# Side-chain replacements in a nanobody against Hexamita inflata PDI3

The target is protein disulfide isomerase PDI3 from Hexamita inflata.

Target sequence, possibly a single domain: MIALVVSFSQVLDVTNNLGQEIKKNKYILVNYCDTKNKFCNILKPKYDELAVQMESSQFVIAFIDCSLNKDSCKNNEVNNYPTLNLYISGKLVEEYNFGPKEVVDIKKWLQAWDGKEL

Starting nanobody, numbered sequentially rather than by an antibody scheme: QVQLVETGGGLVQAGGSLRLSCAASGRDSFIRIMAWFRQAPGTEREFVALIYYSGNAYYADSVKGRFVISRDNDKNMAYLQMNSLKSEDTAIYYCGATVKFERTLGPSESDYDYWGQGTQVTVSS

A model of the two together, with the target as the first chain:
Amino acid sequence: MIALVVSFSQVLDVTNNLGQEIKKNKYILVNYCDTKNKFCNILKPKYDELAVQMESSQFVIAFIDCSLNKDSCKNNEVNNYPTLNLYISGKLVEEYNFGPKEVVDIKKWLQAWDGKEL
Amino acid sequence: QVQLVETGGGLVQAGGSLRLSCAASGRDSFIRIMAWFRQAPGTEREFVALIYYSGNAYYADSVKGRFVISRDNDKNMAYLQMNSLKSEDTAIYYCGATVKFERTLGPSESDYDYWGQGTQVTVSS
């Protein structure tokens, strides 16, 4: 008997199309990670929950696996993992370097940008 | 073009407080990061604090816990509340602003497109 485990994620995988998704989406948060990185693995369940809570917003919650696309992460000057970058209208507006990586804190950060036109 | 004007400098006793203001004006008014740097005679301009449009802030270790940066996005203002002032805080304080969307983290002088004229802060013993 085959057990079907249906798992869906509100997180957009942009490993192979990062540049396109940054340009396409008005508000997009990108989690730059390496799946072997301990802190990335700690963040993942929180990031998945963030995507659920942001489902009705205009924010696209995305991730890139830098182990599968090192050039894309290097070209965006990501030097450590995890790195959370917010893009608005194709432009990097903030790297989340100063706050805790809990859902409530990241959500509050994103909401401060909500509605901002560049 | 963005123009920055600092106010609020002056003479203050050690242990005292001052609040600096930086008013930004100009036609291209989206300012991603506003920052304070300072320069004592014979030294390079030193990072003090920065604040993103979001209100997230970062501080140099030498001022952490004593200084608070804030901004009012509607008025294009940044503020630096300086508490527990020490003689080492004596410097000209400069407001910086960036409109560019480069990856840099904002503690470097070269990250800022625009600068004010500076305001003198002198802390006496």

All structures and outcomes here are computational predictions, and none comes from an assay.

## R103V

Given R103V, the model would expect diminished binding. In the starting design, which serves as the first parent, R103 of the binder's CDR3 lies against target E77. Valine keeps no steady contact, probably because it is too short to reach this acidic loop residue. Arginine stays.

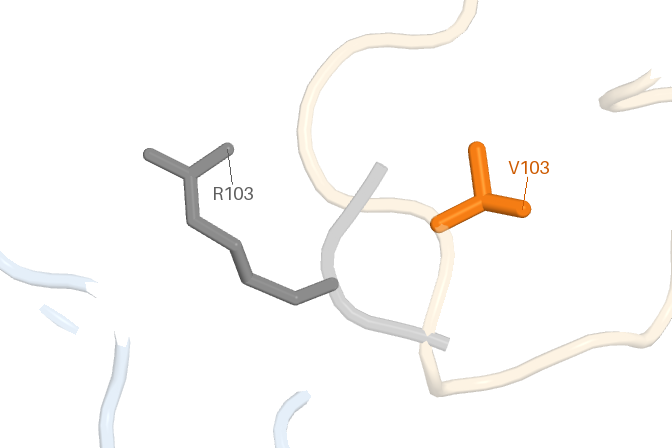
R103V, with the old binder overlaid on the new pose, the old side chain gray and the new one orange; target residues, blue in these close-ups, are too distant to appear. In every panel, a dashed line is a polar contact in that particular model; a bond that most other predictions lack is treated as absent in the text.

## N56Y

The binder with N56Y is predicted to bind more avidly than the parent. In CDR2, N56 gives up a hydrogen bond to target E94, and the tyrosine packs against target F98. Binder S54 loses contact with target W113, but the backbones of binder Y53 and S54 both gain hydrogen bonds to E94. The loop thus appears to add an aromatic contact while holding the glutamate by other means. This variant becomes the parent.

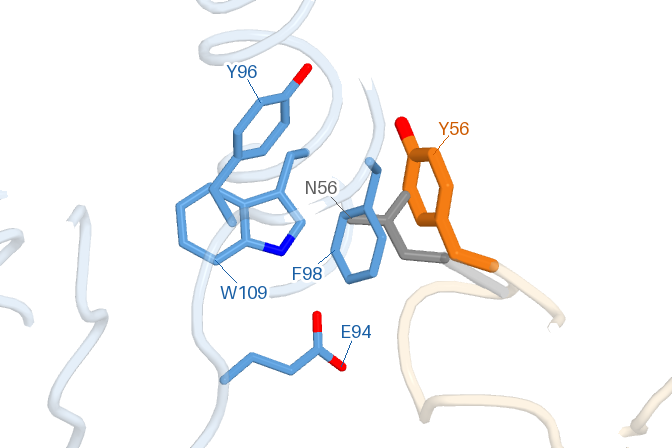
N56Y beside target E94, Y96, F98 and W109.

## R32F

R32F seems to leave predicted affinity about intact. R32, in CDR1, rests on target V93 and hydrogen-bonds to its backbone; phenylalanine keeps only the packing. Binder D74 gains a salt bridge with target K116, while binder F101 moves from target K91 and L118 toward L92 and E94. Either the lost hydrogen bond matters little or these adjustments offset it. The parent is retained.

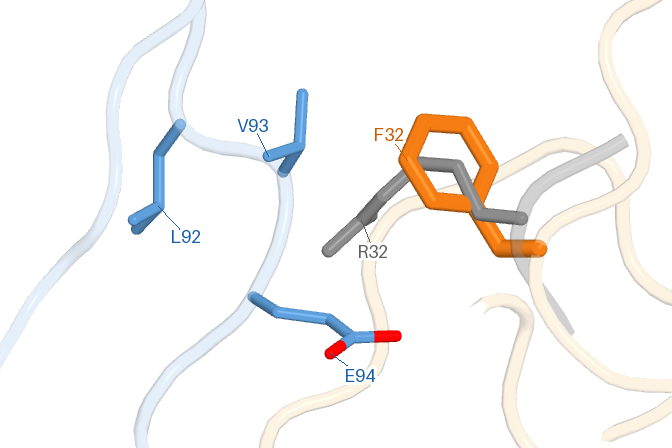
R32F with target L92, V93 and E94.

## R103T

With R103T, the model would expect weaker binding. In the current parent, binder R103 forms a salt bridge with target E95. Threonine exchanges this for contact with target L92, apparently a poor trade. Like valine, it is short and branched near the backbone, and it is not adopted.

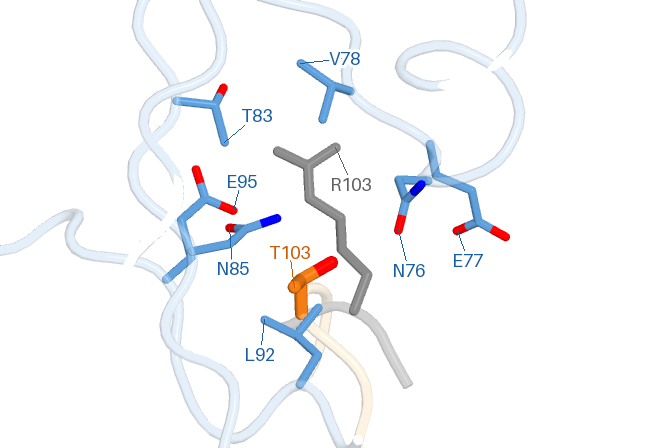
R103T with target residues including E77, L92 and E95.

## L105P

The L105P binder should, by prediction, bind less avidly than the parent. Neither residue at this CDR3 position touches the target steadily, so contacts do not explain the loss. Proline may restrict the loop's conformation unfavorably. Leucine remains.

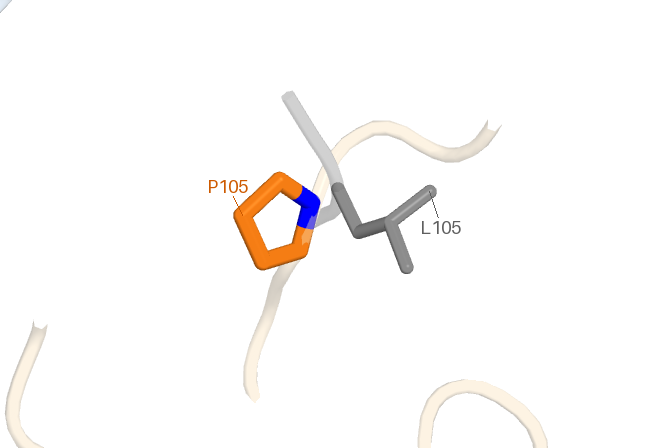
L105P, with no target residue near enough to draw.

## Y53R

Y53R appears to diminish predicted affinity sharply. The ring of binder Y53 lies against target W113 and K116, while its backbone hydrogen-bonds to target E94. With arginine, the binder has no reliable placement. A flexible cation is plausibly a poor substitute for a ring here, particularly beside a lysine. The parent stands.

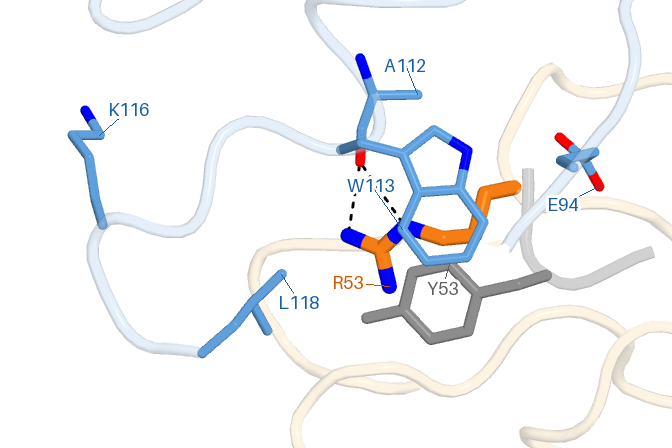
Y53R with target residues including E94, W113 and K116.

## Y56I/Y58H/E102V

Given Y56I/Y58H/E102V, the expected binding is greatly diminished. In the parent, binder Y56 packs against target F98, binder Y58 hydrogen-bonds to the backbone of target N97, and CDR3 residue E102 only grazes target L92. The variant cannot be placed with confidence and is discarded. Losing two CDR2 tyrosines is a plausible cause, but the three replacements cannot be judged separately.

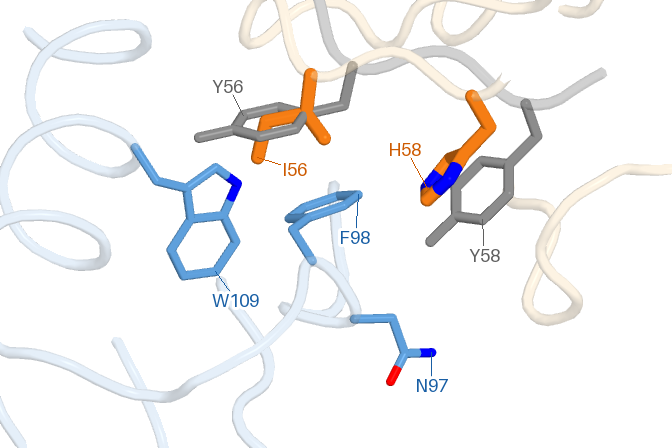
Y56I and Y58H near target N97, F98 and W109.

## F101M

The binder with F101M is expected to bind far less avidly than the parent. F101, in CDR3, sits against target K91, V93 and L118, and methionine yields no dependable complex. Both side chains are hydrophobic, which suggests that the breadth and rigidity of the ring matter too. Phenylalanine is kept.

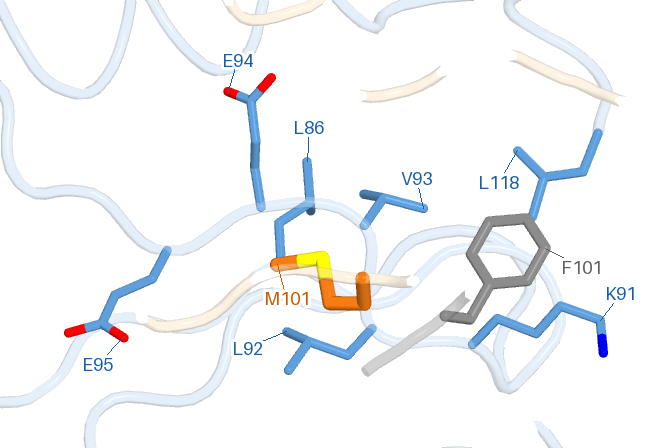
F101M, with the variant overlaid on the earlier design's pose, among target residues including K91, V93 and L118.

## R103Q

R103Q seems to leave modelled affinity essentially unchanged. Binder position 103 loses its salt bridge with target E95, but glutamine hydrogen-bonds to target E95 and N85 and packs against E77 and L92. Taken with the valine and threonine results, this implies that reach and hydrogen bonding count for more than positive charge. With no clear gain, arginine stays.

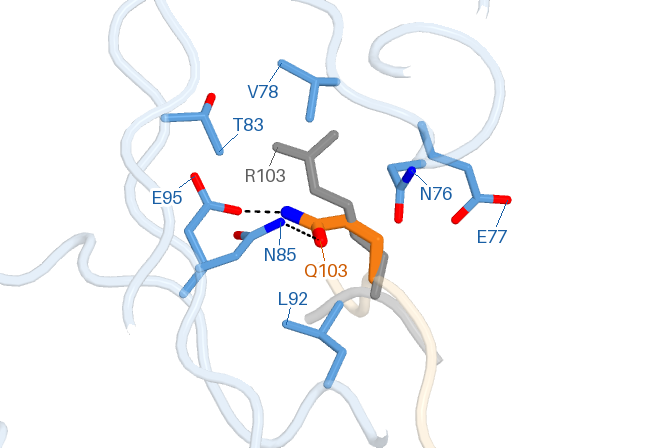
R103Q with target residues including E77, N85, L92 and E95.

## R32T

For R32T, the model would expect diminished binding. Threonine loses both the packing on target V93 and the hydrogen bond to its backbone, and a new contact between binder R103 and target L92 does not appear to compensate. Since phenylalanine is tolerated, the likely requirement at binder position 32 is enough bulk to reach V93. The parent is unchanged.

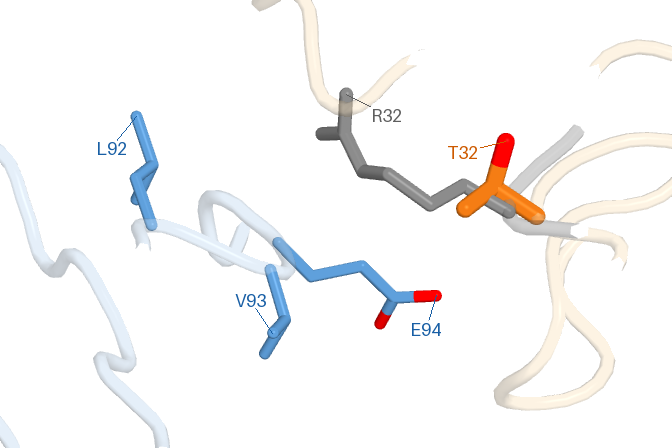
R32T beside target L92, V93 and E94.

## Y52H

The Y52H binder is predicted to bind much less avidly than the parent. In CDR2, Y52 packs against target E94 and F98. Histidine still touches F98 and hydrogen-bonds to E94, but the binder shifts. Binder R32 gains a salt bridge with E94, and binder Y56 meets target G99 and P100, while all the hydrogen bonds from binder Y53 and S54 to E94 disappear. The larger tyrosine probably keeps CDR2 in register for those bonds, and it is retained.

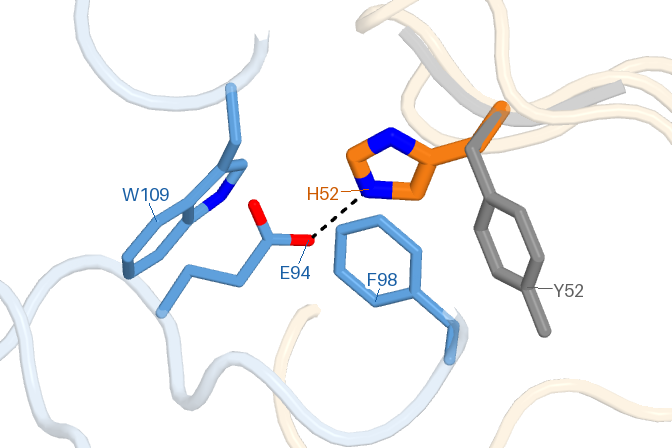
Y52H, with the old binder overlaid on the new pose, near target E94, F98 and W109.

## R32F/Y53F/P107R

R32F/Y53F/P107R seems to enhance predicted affinity. Binder F32 packs on target V93 without arginine's hydrogen bond, and the adjustments of binder D74 and F101 seen with R32F alone recur. Binder F53 preserves tyrosine's contacts with target W113 and K116 and its backbone bond to E94, so the hydroxyl looks dispensable. Position 107, in CDR3, has no steady contact before or after.

R32F alone was neutral, so the gain may come from either other replacement or from the combination. All three pass into the new parent.

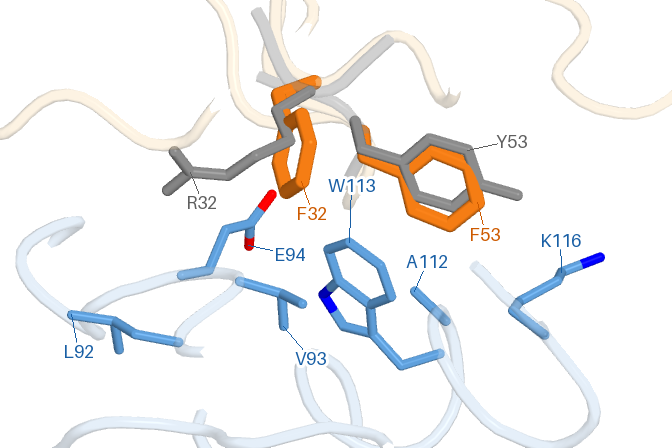
Y53F and R32F with target residues including V93, E94, W113 and K116.

## F30I/Y52G/Y56S

Given F30I/Y52G/Y56S, the model would expect much poorer binding. In the parent, F30 of CDR1 rests on target W113 and L118, binder Y52 on target E94 and F98, and binder Y56 on target F98 and W109. With all three rings gone, no convincing complex emerges. The loss of so much packing surface is a likely reason, though each replacement's share is unknown. The variant is dropped.

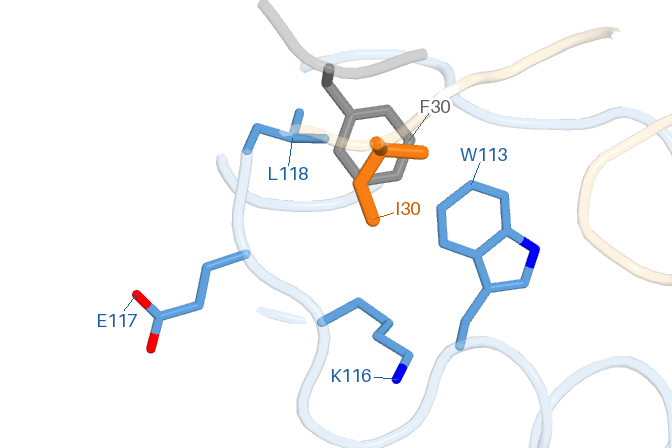
F30I near target W113, K116, E117 and L118.

## F53H

The binder with F53H should bind far less avidly than the parent, according to the prediction. Histidine still lies against target W113 and K116, and binder F32 also gains contact with W113, but the backbone hydrogen bond from position 53 to target E94 is lost. A smaller, more polar ring may seat the loop differently. Phenylalanine remains.

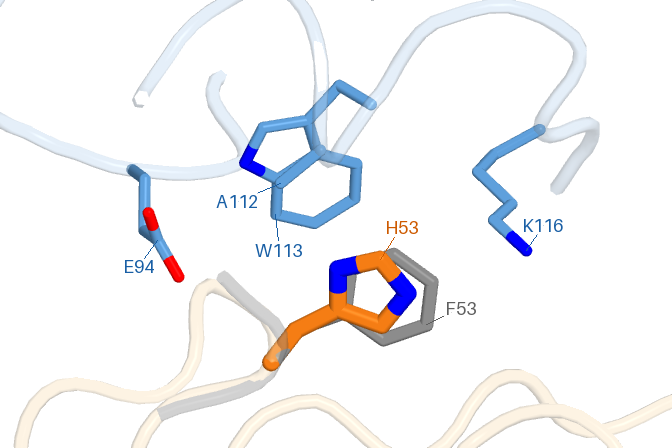
F53H with target E94, A112, W113 and K116.

## E102I

E102I appears to enhance predicted affinity greatly. Neither glutamate nor isoleucine at this CDR3 position holds a steady target contact. Elsewhere, binder F30 gains target E117, binder F101 exchanges target V93 for E95, and the salt bridge between binder D74 and target K116 is lost.

These shifts do not readily explain so large a gain. Removing a negative charge near a glutamate-rich surface may help, as may a change in the loop's shape. The earlier E102V also removed that charge, but the accompanying tyrosine replacements could have masked any benefit. E102I is carried forward.

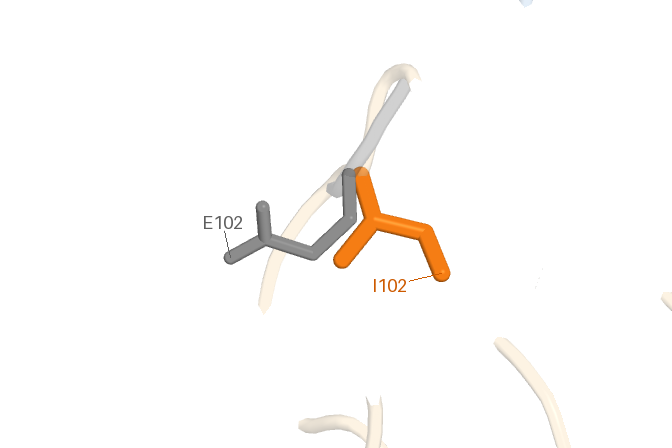
E102I, with no target residue within drawing range.

## F53L

With F53L, the model would expect severely diminished binding. Binder F53 packs against target W113 and K116 and bonds to E94 through its backbone, whereas the leucine variant has no trustworthy placement. Hydrophobicity alone seems insufficient: of the residues tried here, only tyrosine and phenylalanine, both with six-membered aromatic rings, serve well. The parent is kept.

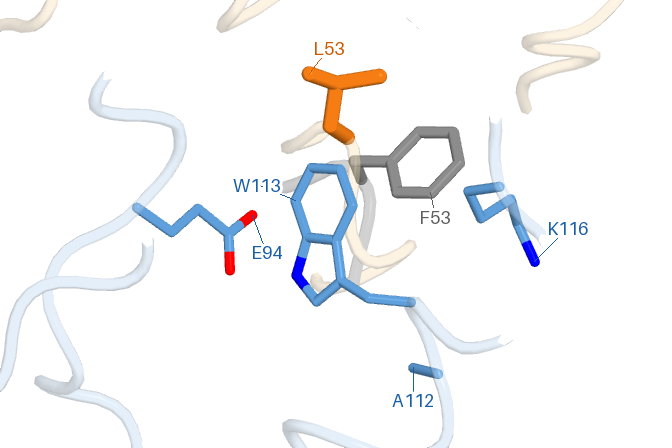
F53L beside target E94, A112, W113 and K116.

## What the predictions favor

The best design carries R32F/Y53F/N56Y/E102I/P107R. Its modelled interface is confident, and its predicted binding is far stronger than that of the starting nanobody.

Final sequence: QVQLVETGGGLVQAGGSLRLSCAASGRDSFIFIMAWFRQAPGTEREFVALIYFSGYAYYADSVKGRFVISRDNDKNMAYLQMNSLKSEDTAIYYCGATVKFIRTLGRSESDYDYWGQGTQVTVSS

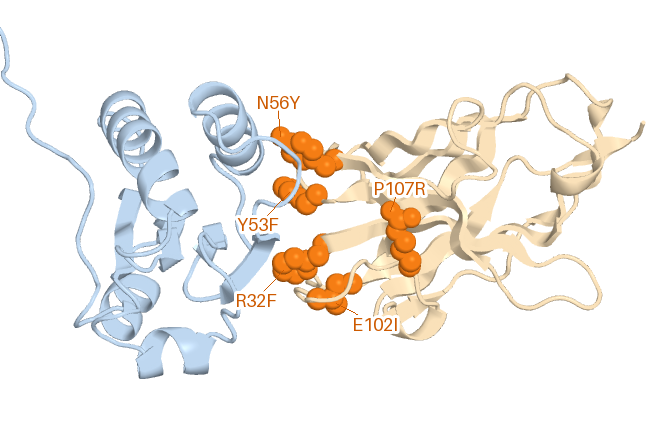
The final complex, with the target pale blue, the binder pale orange and the side chains that differ from the start as orange spheres.

The predictions favor an aromatic binding face arranged around the target's strand from L92 to E95. In CDR2, tyrosines at 52, 56 and 58 gather on target F98, with Y56 also reaching W109. Position 53 calls for phenylalanine or tyrosine against target W113 and K116. Target E94 accepts hydrogen bonds from the backbone of binder residues 53 and 54 and from the S54 side chain.

In CDR1, F30 covers target W113, E117 and L118, although it was never varied alone, and position 32 needs a large side chain that reaches target V93. In CDR3, the favored residues are phenylalanine at 101 against the strand, isoleucine rather than glutamate at 102, and a long polar residue such as arginine or glutamine at 103. In the final design, R103 forms a salt bridge with target E77 and a hydrogen bond to the backbone of target N76.

The predictions disfavor histidine at binder position 52, arginine, histidine or leucine at 53, and methionine at 101, as well as the removal of several rings at once. They also argue against short branched residues at 32 and 103, and against proline at 105.